# Designing a minibinder against a Streptomyces HxlR regulator

A valine stands at the tip of a helix, just before a loop, offering a branched, nonpolar knob to any protein that approaches. It belongs to our target, a Streptomyces transcriptional regulator of the HxlR family, and the binder is a helical protein of 88 residues.

Target sequence: MLLAHGQAAVHRQDLETLDLVGDKWSMLVIGALAVGDARCSDLDTTIPAISRRMLTLTLKRLQRSGLVDRTAYAEVPPRVEYSLTGLGASLLSAIEPLAAWSAEQRTEIRRHQDAYDMSATRST

Starting binder: MSEEEQEERELAYLALYILAAKAIQNPEDIDKFEKLLKEFLEDGDDPVVKELAELHREFREVIPKDPEEAKRVVFRIMRAVRRYIRRQ

In silico complex, binder last:
Amino acid sequence: MLLAHGQAAVHRQDLETLDLVGDKWSMLVIGALAVGDARCSDLDTTIPAISRRMLTLTLKRLQRSGLVDRTAYAEVPPRVEYSLTGLGASLLSAIEPLAAWSAEQRTEIRRHQDAYDMSATRST
Amino acid sequence: MSEEEQEERELAYLALYILAAKAIQNPEDIDKFEKLLKEFLEDGDDPVVKELAELHREFREVIPKDPEEAKRVVFRIMRAVRRYIRRQ
Repeated sequence: MLLAHGQAAVHRQDLETLDLVGDKWSMLVIGALAVGDARCSDLDTTIPAISRRMLTLTLKRLQRSGLVDRTAYAEVPPRVEYSLTGLGASLLSAIEPLAAWSAEQRTEIRRHQDAYDMSATRST
Repeated sequence: MSEEEQEERELAYLALYILAAKAIQNPEDIDKFEKLLKEFLEDGDDPVVKELAELHREFREVIPKDPEEAKRVVFRIMRAVRRYIRRQ
């Protein structure tokens, strides 16, 4: 009973964390904000295939989780920027080795995929 | 473009952002970003490839001198890569 409650709580938190890491939009927004603070319009122009609605929902999700901050500057008209928090930066640090590995191995992985695809085409 | 090929490009796009951020923080890490960027762009005749080559030179020039401008150059690079992906 006690382990089931503890495992259920950890399992739910793990699912939410894995959902975040597995969510392409969340990770792309985090990646872009790791480069620098950005307005919604900047993010919209640099993330492939994201709709403004999806971007807004993604930013709210990240803000709710404490990974992103929203700052409104007192200007005319007001300027709103998003920034990566310390918690967001720590998440990015956790995935950075995977990104580096992917970049380093991309050519070799592509070569294997091409060889497989050529073999499958010939056998037809 | 196959669905599998599109997914691979999107993952490479994420890695490109992360490596760019790393390079801004530690300019000695720029080689990893450059390697991935170059592999992403294989067709020298595409006008976007010419634009990216110019932006890449600007990035290398700016990154040791002006980190804030380097950030803006990265966003320009990523917008150009996005246009390239959409046209493929």

The structures described here are computed predictions, and so is every outcome, which is judged at the modelled interface.

The binder's helix 1 lies across the site, helix 2 sits by target A103, and helix 4 reaches from that valine, target V35, to target P48. Each trial makes its replacements in the binder and is compared with the reference, the best design so far.

## Trial 1: A21->D

Problem: Binder A21, on helix 1, rests against target A34 and V35. What happens if it becomes aspartate?

Solution: The modelled interaction gets much weaker, and no reliable pose emerges. A methyl group suits these nonpolar neighbours, whereas a carboxylate probably needs more room and gives up water without gaining a partner.

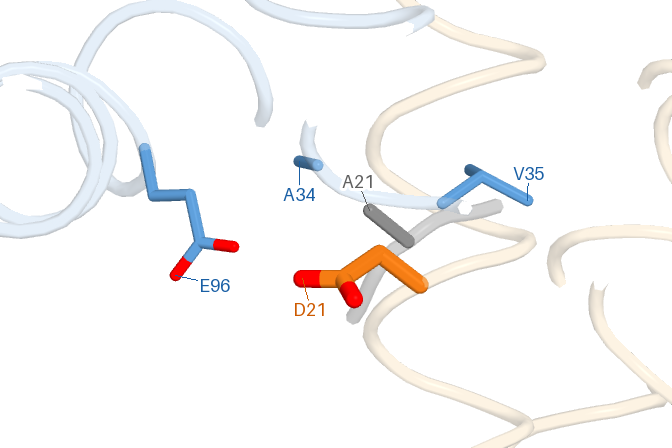
A21->D near target A34, V35 and E96, with the old side chain gray, the new one orange and target residues blue. Throughout, dashed lines are the polar contacts of just the one model drawn; the description keeps to bonds found in a majority of the models.

## Trial 2: K22->L/F75->K

Problem: Binder K22 grazes target E96, while F75 on helix 4 covers target A32, V35, G36 and T46. How does trading leucine in at one position and lysine at the other play out?

Solution: The modelled interaction weakens, and the pose is uncertain. Lysine may replace the ring poorly on this largely nonpolar patch, but losing a positive charge near target E96 could also matter.

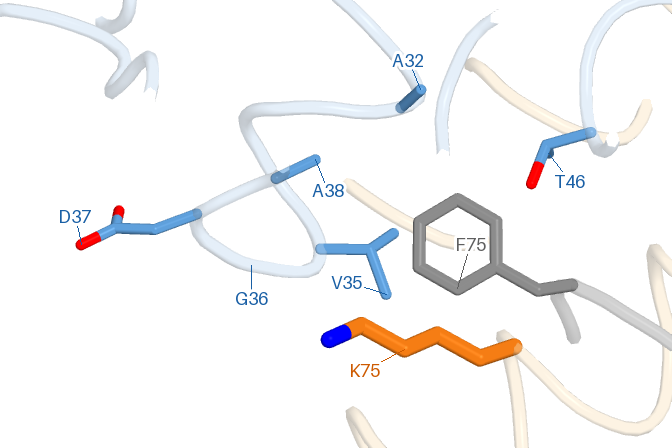
F75->K beside target A32, V35, G36 and T46.

## Trial 3: Y17->F/A21->L

Problem: Binder Y17 lies on target G31, A32 and V35 and hydrogen bonds to T46. Nearby, binder A21 touches target A34 and V35. What if both become more hydrophobic?

Solution: A much weaker modelled interaction results, with no dependable pose. Phenylalanine lacks the hydroxyl and leucine may crowd the alanine's spot, but the two effects cannot be separated.

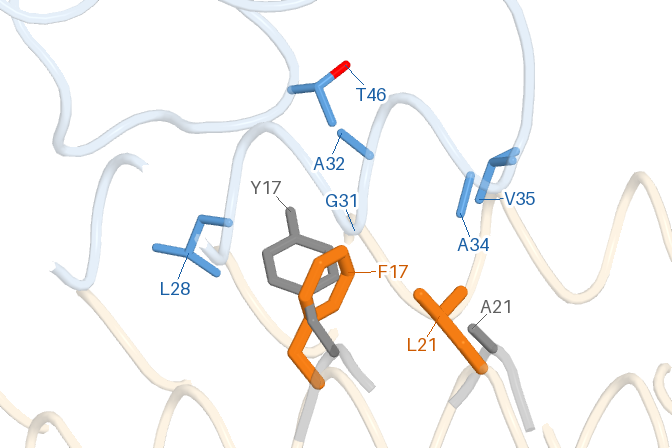
Y17->F/A21->L among target G31, A32, A34, V35 and T46.

## Trial 4: A15->I/F75->A

Problem: Binder A15 only brushes target A99, and binder F75 spans the patch around target V35. What comes of enlarging the first and shrinking the second?

Solution: The modelled interaction gets weaker, and the binder's placement is doubtful. Removing the ring plausibly leaves a gap, though the isoleucine could also be too bulky.

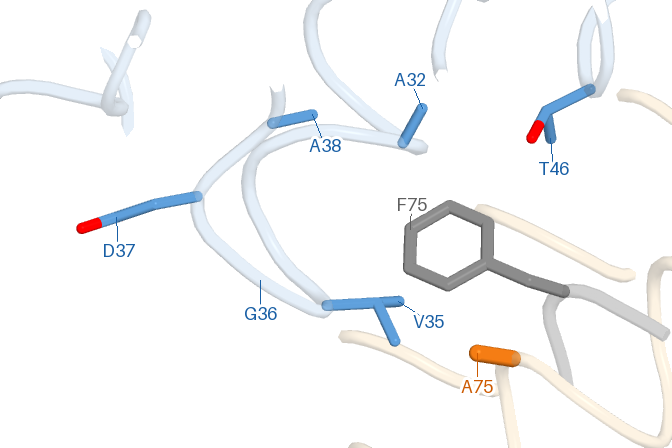
F75->A beside target A32, V35, G36 and T46.

## Trial 5: E39->Q/R79->Y

Problem: Binder E39, on helix 2, skims target A103, R106 and T107. Binder R79, on helix 4, leans on target T45 and T46. What does neutralizing both do?

Solution: The modelled interaction stays about the same, so the reference stands. Binder Q39 just reaches target A103, and Y79 just reaches T45. Binder Y17 gains a hydrogen bond to the backbone of target T46, while binder E8 loses its salt bridge to target R110. Gains and losses may roughly cancel.

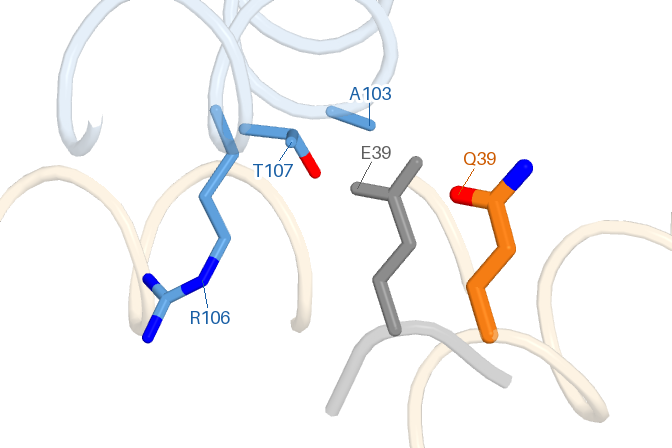
E39->Q near target A103, R106 and T107.

## Trial 6: Y13->D/K22->N

Problem: Binder Y13 touches target L28, T46 and P48 and hydrogen bonds to the T46 backbone. Binder K22 lies at the edge of target E96. How do shorter polar residues fare?

Solution: They weaken the modelled interaction and leave the pose unresolved. Aspartate may be too short and too charged to cover a proline, although the lysine's removal could share the responsibility.

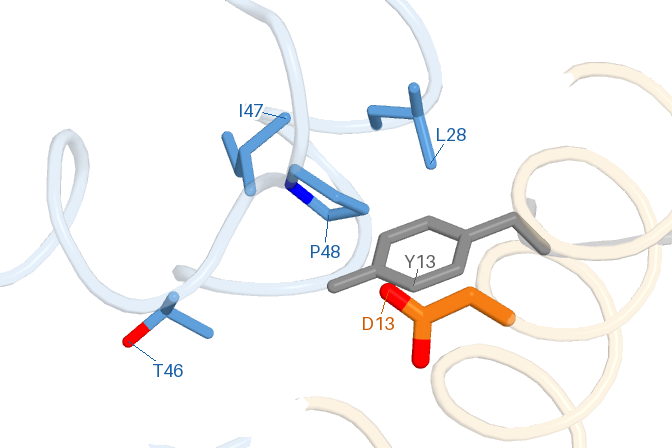
Y13->D near target L28, T46 and P48.

## Trial 7: E4->D/A21->N

Problem: Binder E4 has no lasting target contact, and binder A21 meets target A34 and V35. What follows from shortening the acid and giving position 21 a neutral amide?

Solution: The modelled interaction is weaker, without a trustworthy pose. Position 21 is the likelier cause, since it sits in the interface. Its acidic, hydrophobic and neutral polar replacements all exceed alanine in size, which suggests a shortage of space.

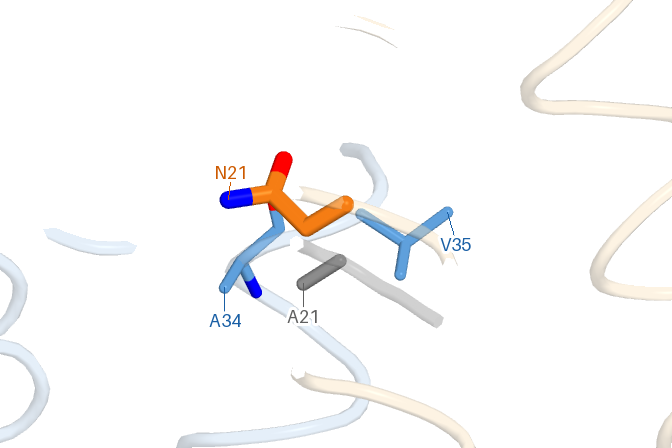
A21->N beside target A34 and V35.

## Trial 8: A20->I/F75->S

Problem: Binder A20 makes glancing contact with target V35, which binder F75 also covers. What if they become isoleucine and serine?

Solution: The modelled interaction becomes far weaker, and no pose is convincing. Every design lacking the F75 ring has lost ground, hinting that the patch needs broad nonpolar cover. Each also carries a second replacement, so this remains an inference.

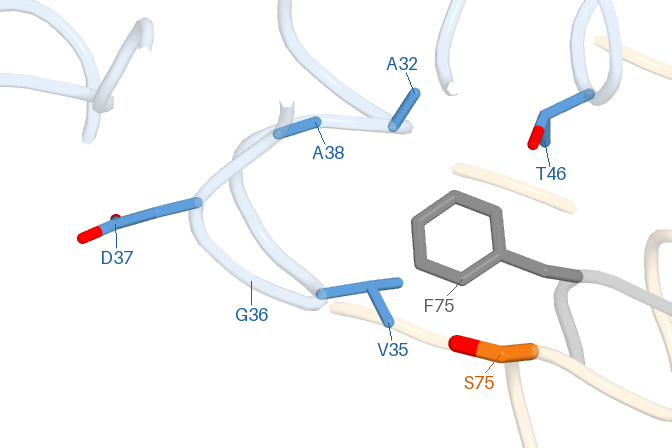
F75->S beside target A32, V35, G36 and T46.

## Trial 9: L14->H

Problem: Binder L14, on helix 1, nestles against target M27 and L28. What does histidine do here?

Solution: It makes the modelled interaction much weaker, with no settled pose. Methionine and leucine offer little hydrogen bonding for a polar ring, so the likely cost is the loss of close hydrophobic packing.

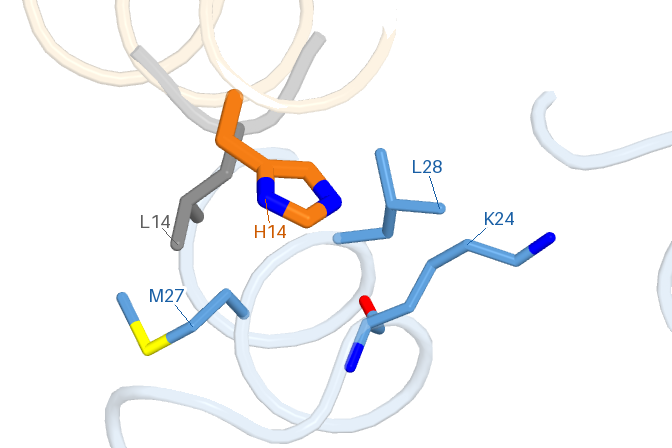
L14->H near target K24, M27 and L28.

## Trial 10: Y13->Q

Problem: Binder Y13 contacts target L28, T46 and P48, with a hydrogen bond to the T46 backbone. How does glutamine compare?

Solution: The modelled interaction is essentially unchanged, and the reference is kept. Binder Q13 retains only the contact with target P48, while binder E10 now touches target L28. The ring seems dispensable when a fairly long, neutral side chain takes its place.

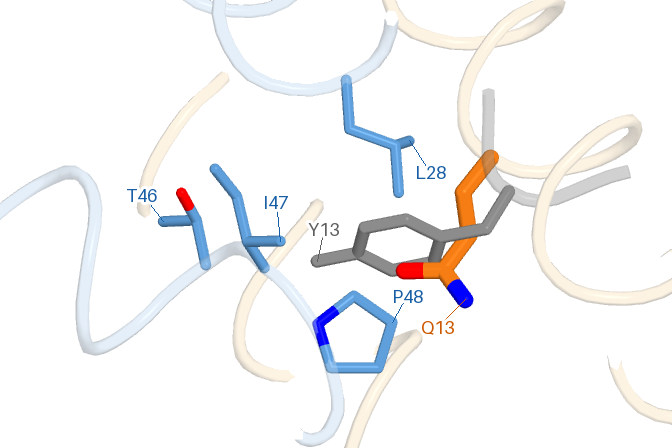
Y13->Q near target L28, T46 and P48.

## Trial 11: E8->L/E39->S

Problem: Binder E8, on helix 1, forms a salt bridge with target R110, and binder E39 lightly touches target A103, R106 and T107. What is the effect of removing both acids?

Solution: The modelled interaction gets stronger, and this design becomes the reference. Binder L8 packs against target I109, and its backbone hydrogen bonds to target S102. The backbone of binder S39 bonds to target R106. Binder L11 and A12 gain contacts with target S102 and A103, though a few others lapse, including binder F75 on target V35. Closer seating may outweigh the salt bridge, but neither replacement can be credited alone.

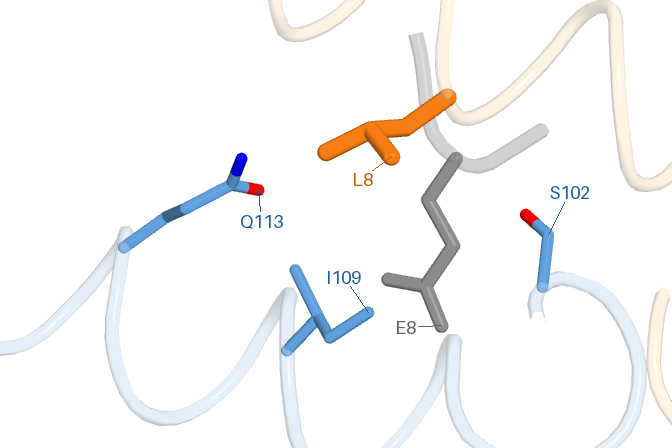
E8->L near target S102, I109 and Q113, with the old binder laid onto the new pose.

## Trial 12: L36->Y

Problem: Binder L36, on helix 2, rests on target A103. What happens with a tyrosine there?

Solution: The modelled interaction weakens. Binder Y36 makes no steady contact, and binder A12 also loses target A103. The larger ring may disturb the close fit around this small residue.

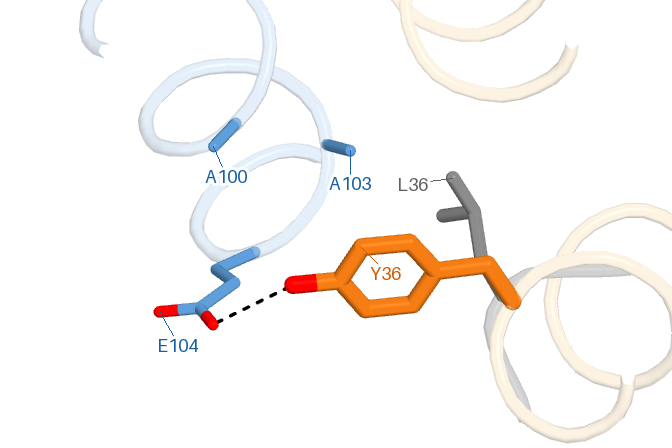
L36->Y near target A100, A103 and E104.

## Trial 13: A21->L/F40->A

Problem: Binder A21 sits against target A34 and V35, and binder F40 lies on target R106 in the reference. What if the first grows and the second shrinks?

Solution: The modelled interaction is far weaker, and the pose cannot be trusted. Crowding at position 21 would fit the earlier trials, though stripping a ring from the arginine may add to the loss.

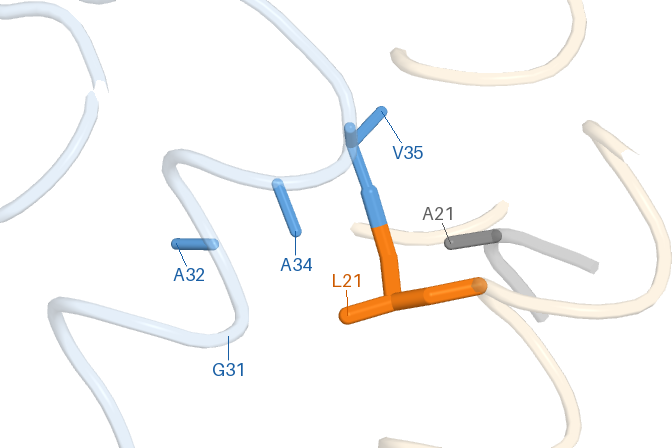
A21->L among target G31, A32, A34 and V35.

## Trial 14: R76->E

Problem: Binder R76, on helix 4, has no persistent contact with the target. What does reversing its charge do?

Solution: The modelled interaction strengthens, and the reference now includes E76. The glutamate makes no steady contact either, but binder F75 regains target V35 and binder R79 forms a salt bridge with target D42. The effect appears indirect, perhaps through altered charge balance along the arginine-rich helix.

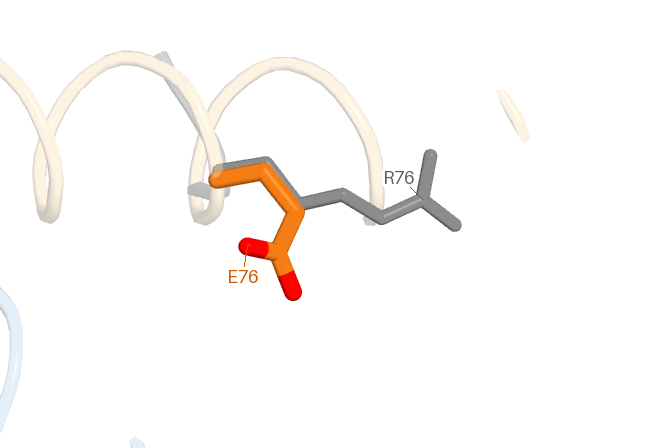
R76->E, with no target residue close enough to be drawn.

## Trial 15: A12->V

Problem: Binder A12, on helix 1, fits against target A103 and R106. How does a branched side chain fare?

Solution: The modelled interaction gets weaker. Binder V12 keeps both contacts, but the hydrogen bond from the binder's L8 backbone to target S102 disappears, as does a salt bridge between binder E42 and target R110. The added bulk probably shifts the helix.

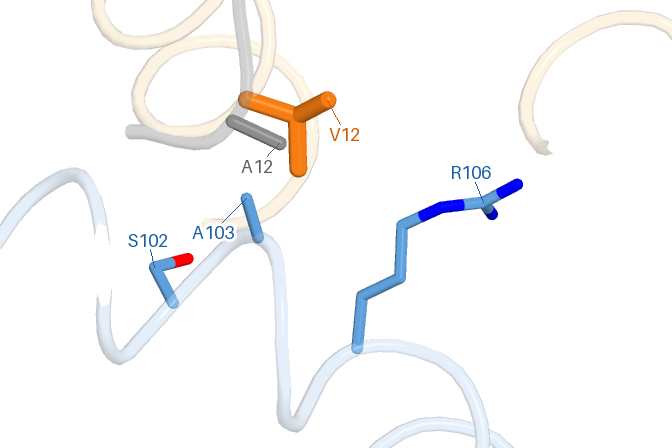
A12->V beside target S102, A103 and R106.

## Trial 16: A12->V/L36->Y

Problem: Binder A12 and L36 both touch target A103, and A12 also meets R106. What if they are enlarged together?

Solution: The pair gives a weaker modelled interaction. Binder Y36 does reach target A103 this time, but V12 only grazes R106. Binder L8 loses its hold on target S102 and I109, and binder L11 leaves S102, again suggesting a displaced helix.

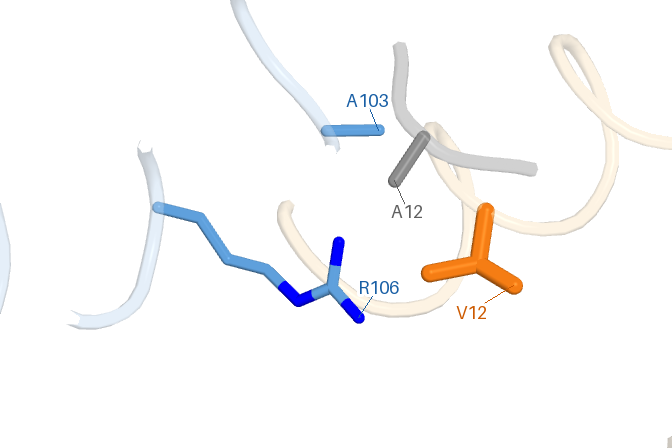
A12->V beside target A103 and R106.

## Trial 17: A12->V/E54->R

Problem: Binder A12 contacts target A103 and R106, while binder E54, on helix 3, has no steady target partner. What does valine do alongside a charge reversal there?

Solution: Once more the modelled interaction is weaker. Binder R54 finds no partner, and V12 keeps only slight contact with target R106. The bond between binder L8 and target S102 is missing in every V12 design, pointing to the valine as the likely cause.

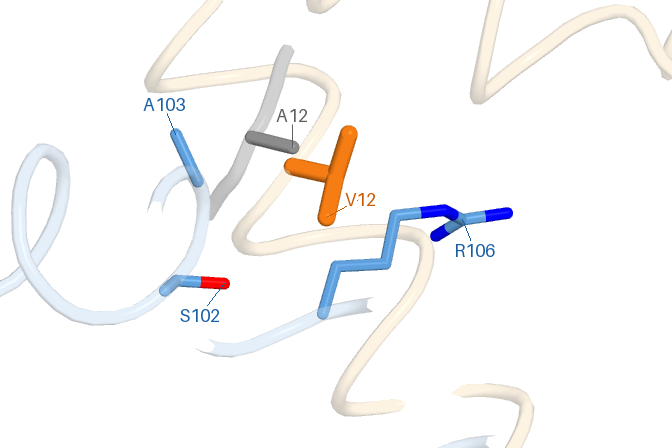
A12->V near target S102, A103 and R106.

## Trial 18: S39->N/K71->L

Problem: The backbone of binder S39 bonds to target R106. Binder K71, on helix 4, lies along target V35 and G36 and bonds to the D37 backbone. How do asparagine and leucine compare?

Solution: The modelled interaction gets much weaker, with no credible pose. Leucine cannot supply the lysine's hydrogen bond, and asparagine may crowd the approach to target R106. Either could be responsible.

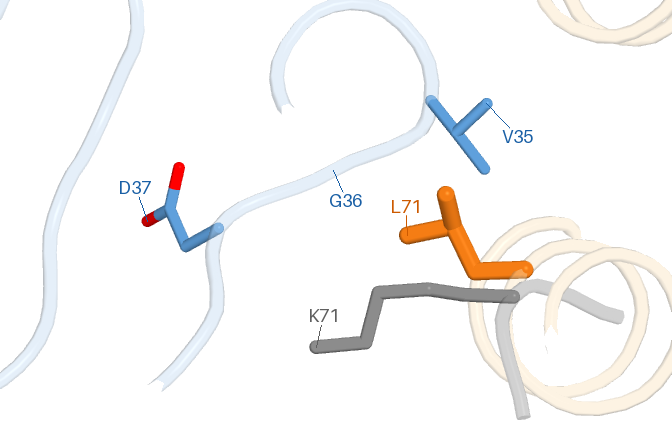
K71->L beside target V35, G36 and D37.

## Trial 19: R9->L/R82->L

Problem: Binder R9, on helix 1, hardly reaches target R106. Binder R82, on helix 4, touches target T45, T46 and P48 and bonds to the backbones of D44 and T45. What if both become leucine?

Solution: A stronger modelled interaction makes this the reference. Binder L9 packs against target R106, and binder L82 against target T46 and P48. The old arginine's hydrogen bonds are gone, as are binder R79's salt bridge and binder F75's contact with target V35. Less repulsion near target R106 and nonpolar cover for the proline are both plausible reasons, and the trial cannot separate them.

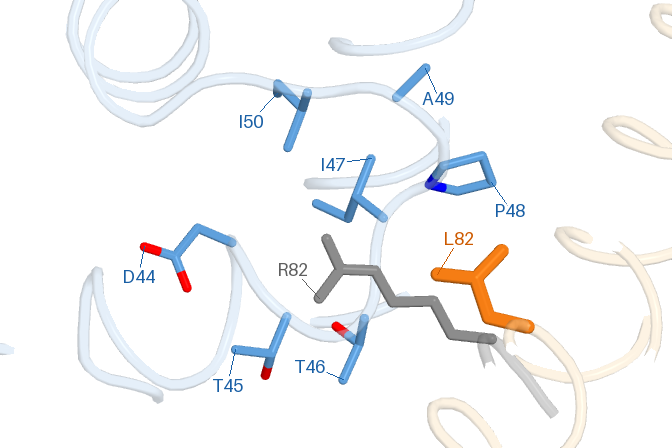
R82->L near target D44, T45, T46 and P48.

## The resulting design

The best design overall carries E8->L/R9->L/E39->S/R76->E/R82->L. Its modelled interaction is much stronger than the starting binder's, and its interface is predicted with confidence.

Final binder: MSEEEQELLELAYLALYILAAKAIQNPEDIDKFEKLLKSFLEDGDDPVVKELAELHREFREVIPKDPEEAKRVVFEIMRAVLRYIRRQ

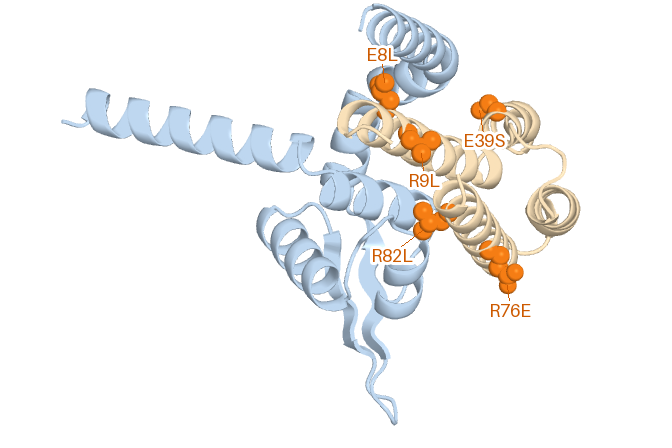
The whole final complex, with the target pale blue, the binder pale orange and side chains that differ from the start as orange spheres.

## What this target wants

The predictions favor a closely seated helix 1, with small alanines at binder position 21, against target A34 and V35, and at position 12, against target A103. Binder position 14 suits a hydrophobic leucine on target M27 and L28, and position 36 prefers leucine to tyrosine. Paired replacements give weaker support for keeping Y17, K71 and F75, which line the target surface from G31 to T46 with rings and hydrogen bonds.

Toward the edges, the favored designs have leucines at binder positions 8, 9 and 82, facing target I109, R106 and P48, with serine at 39 and glutamate at 76. Salt bridges from binder E5 and E42 to target R110, E10 to K24, and K22 to E96 complete the modelled rim. Binder position 13 tolerates glutamine.

The predictions argue against extra bulk at binder positions 12, 21 and 36, a polar ring at 14 and, more tentatively, a small or charged side chain at 75.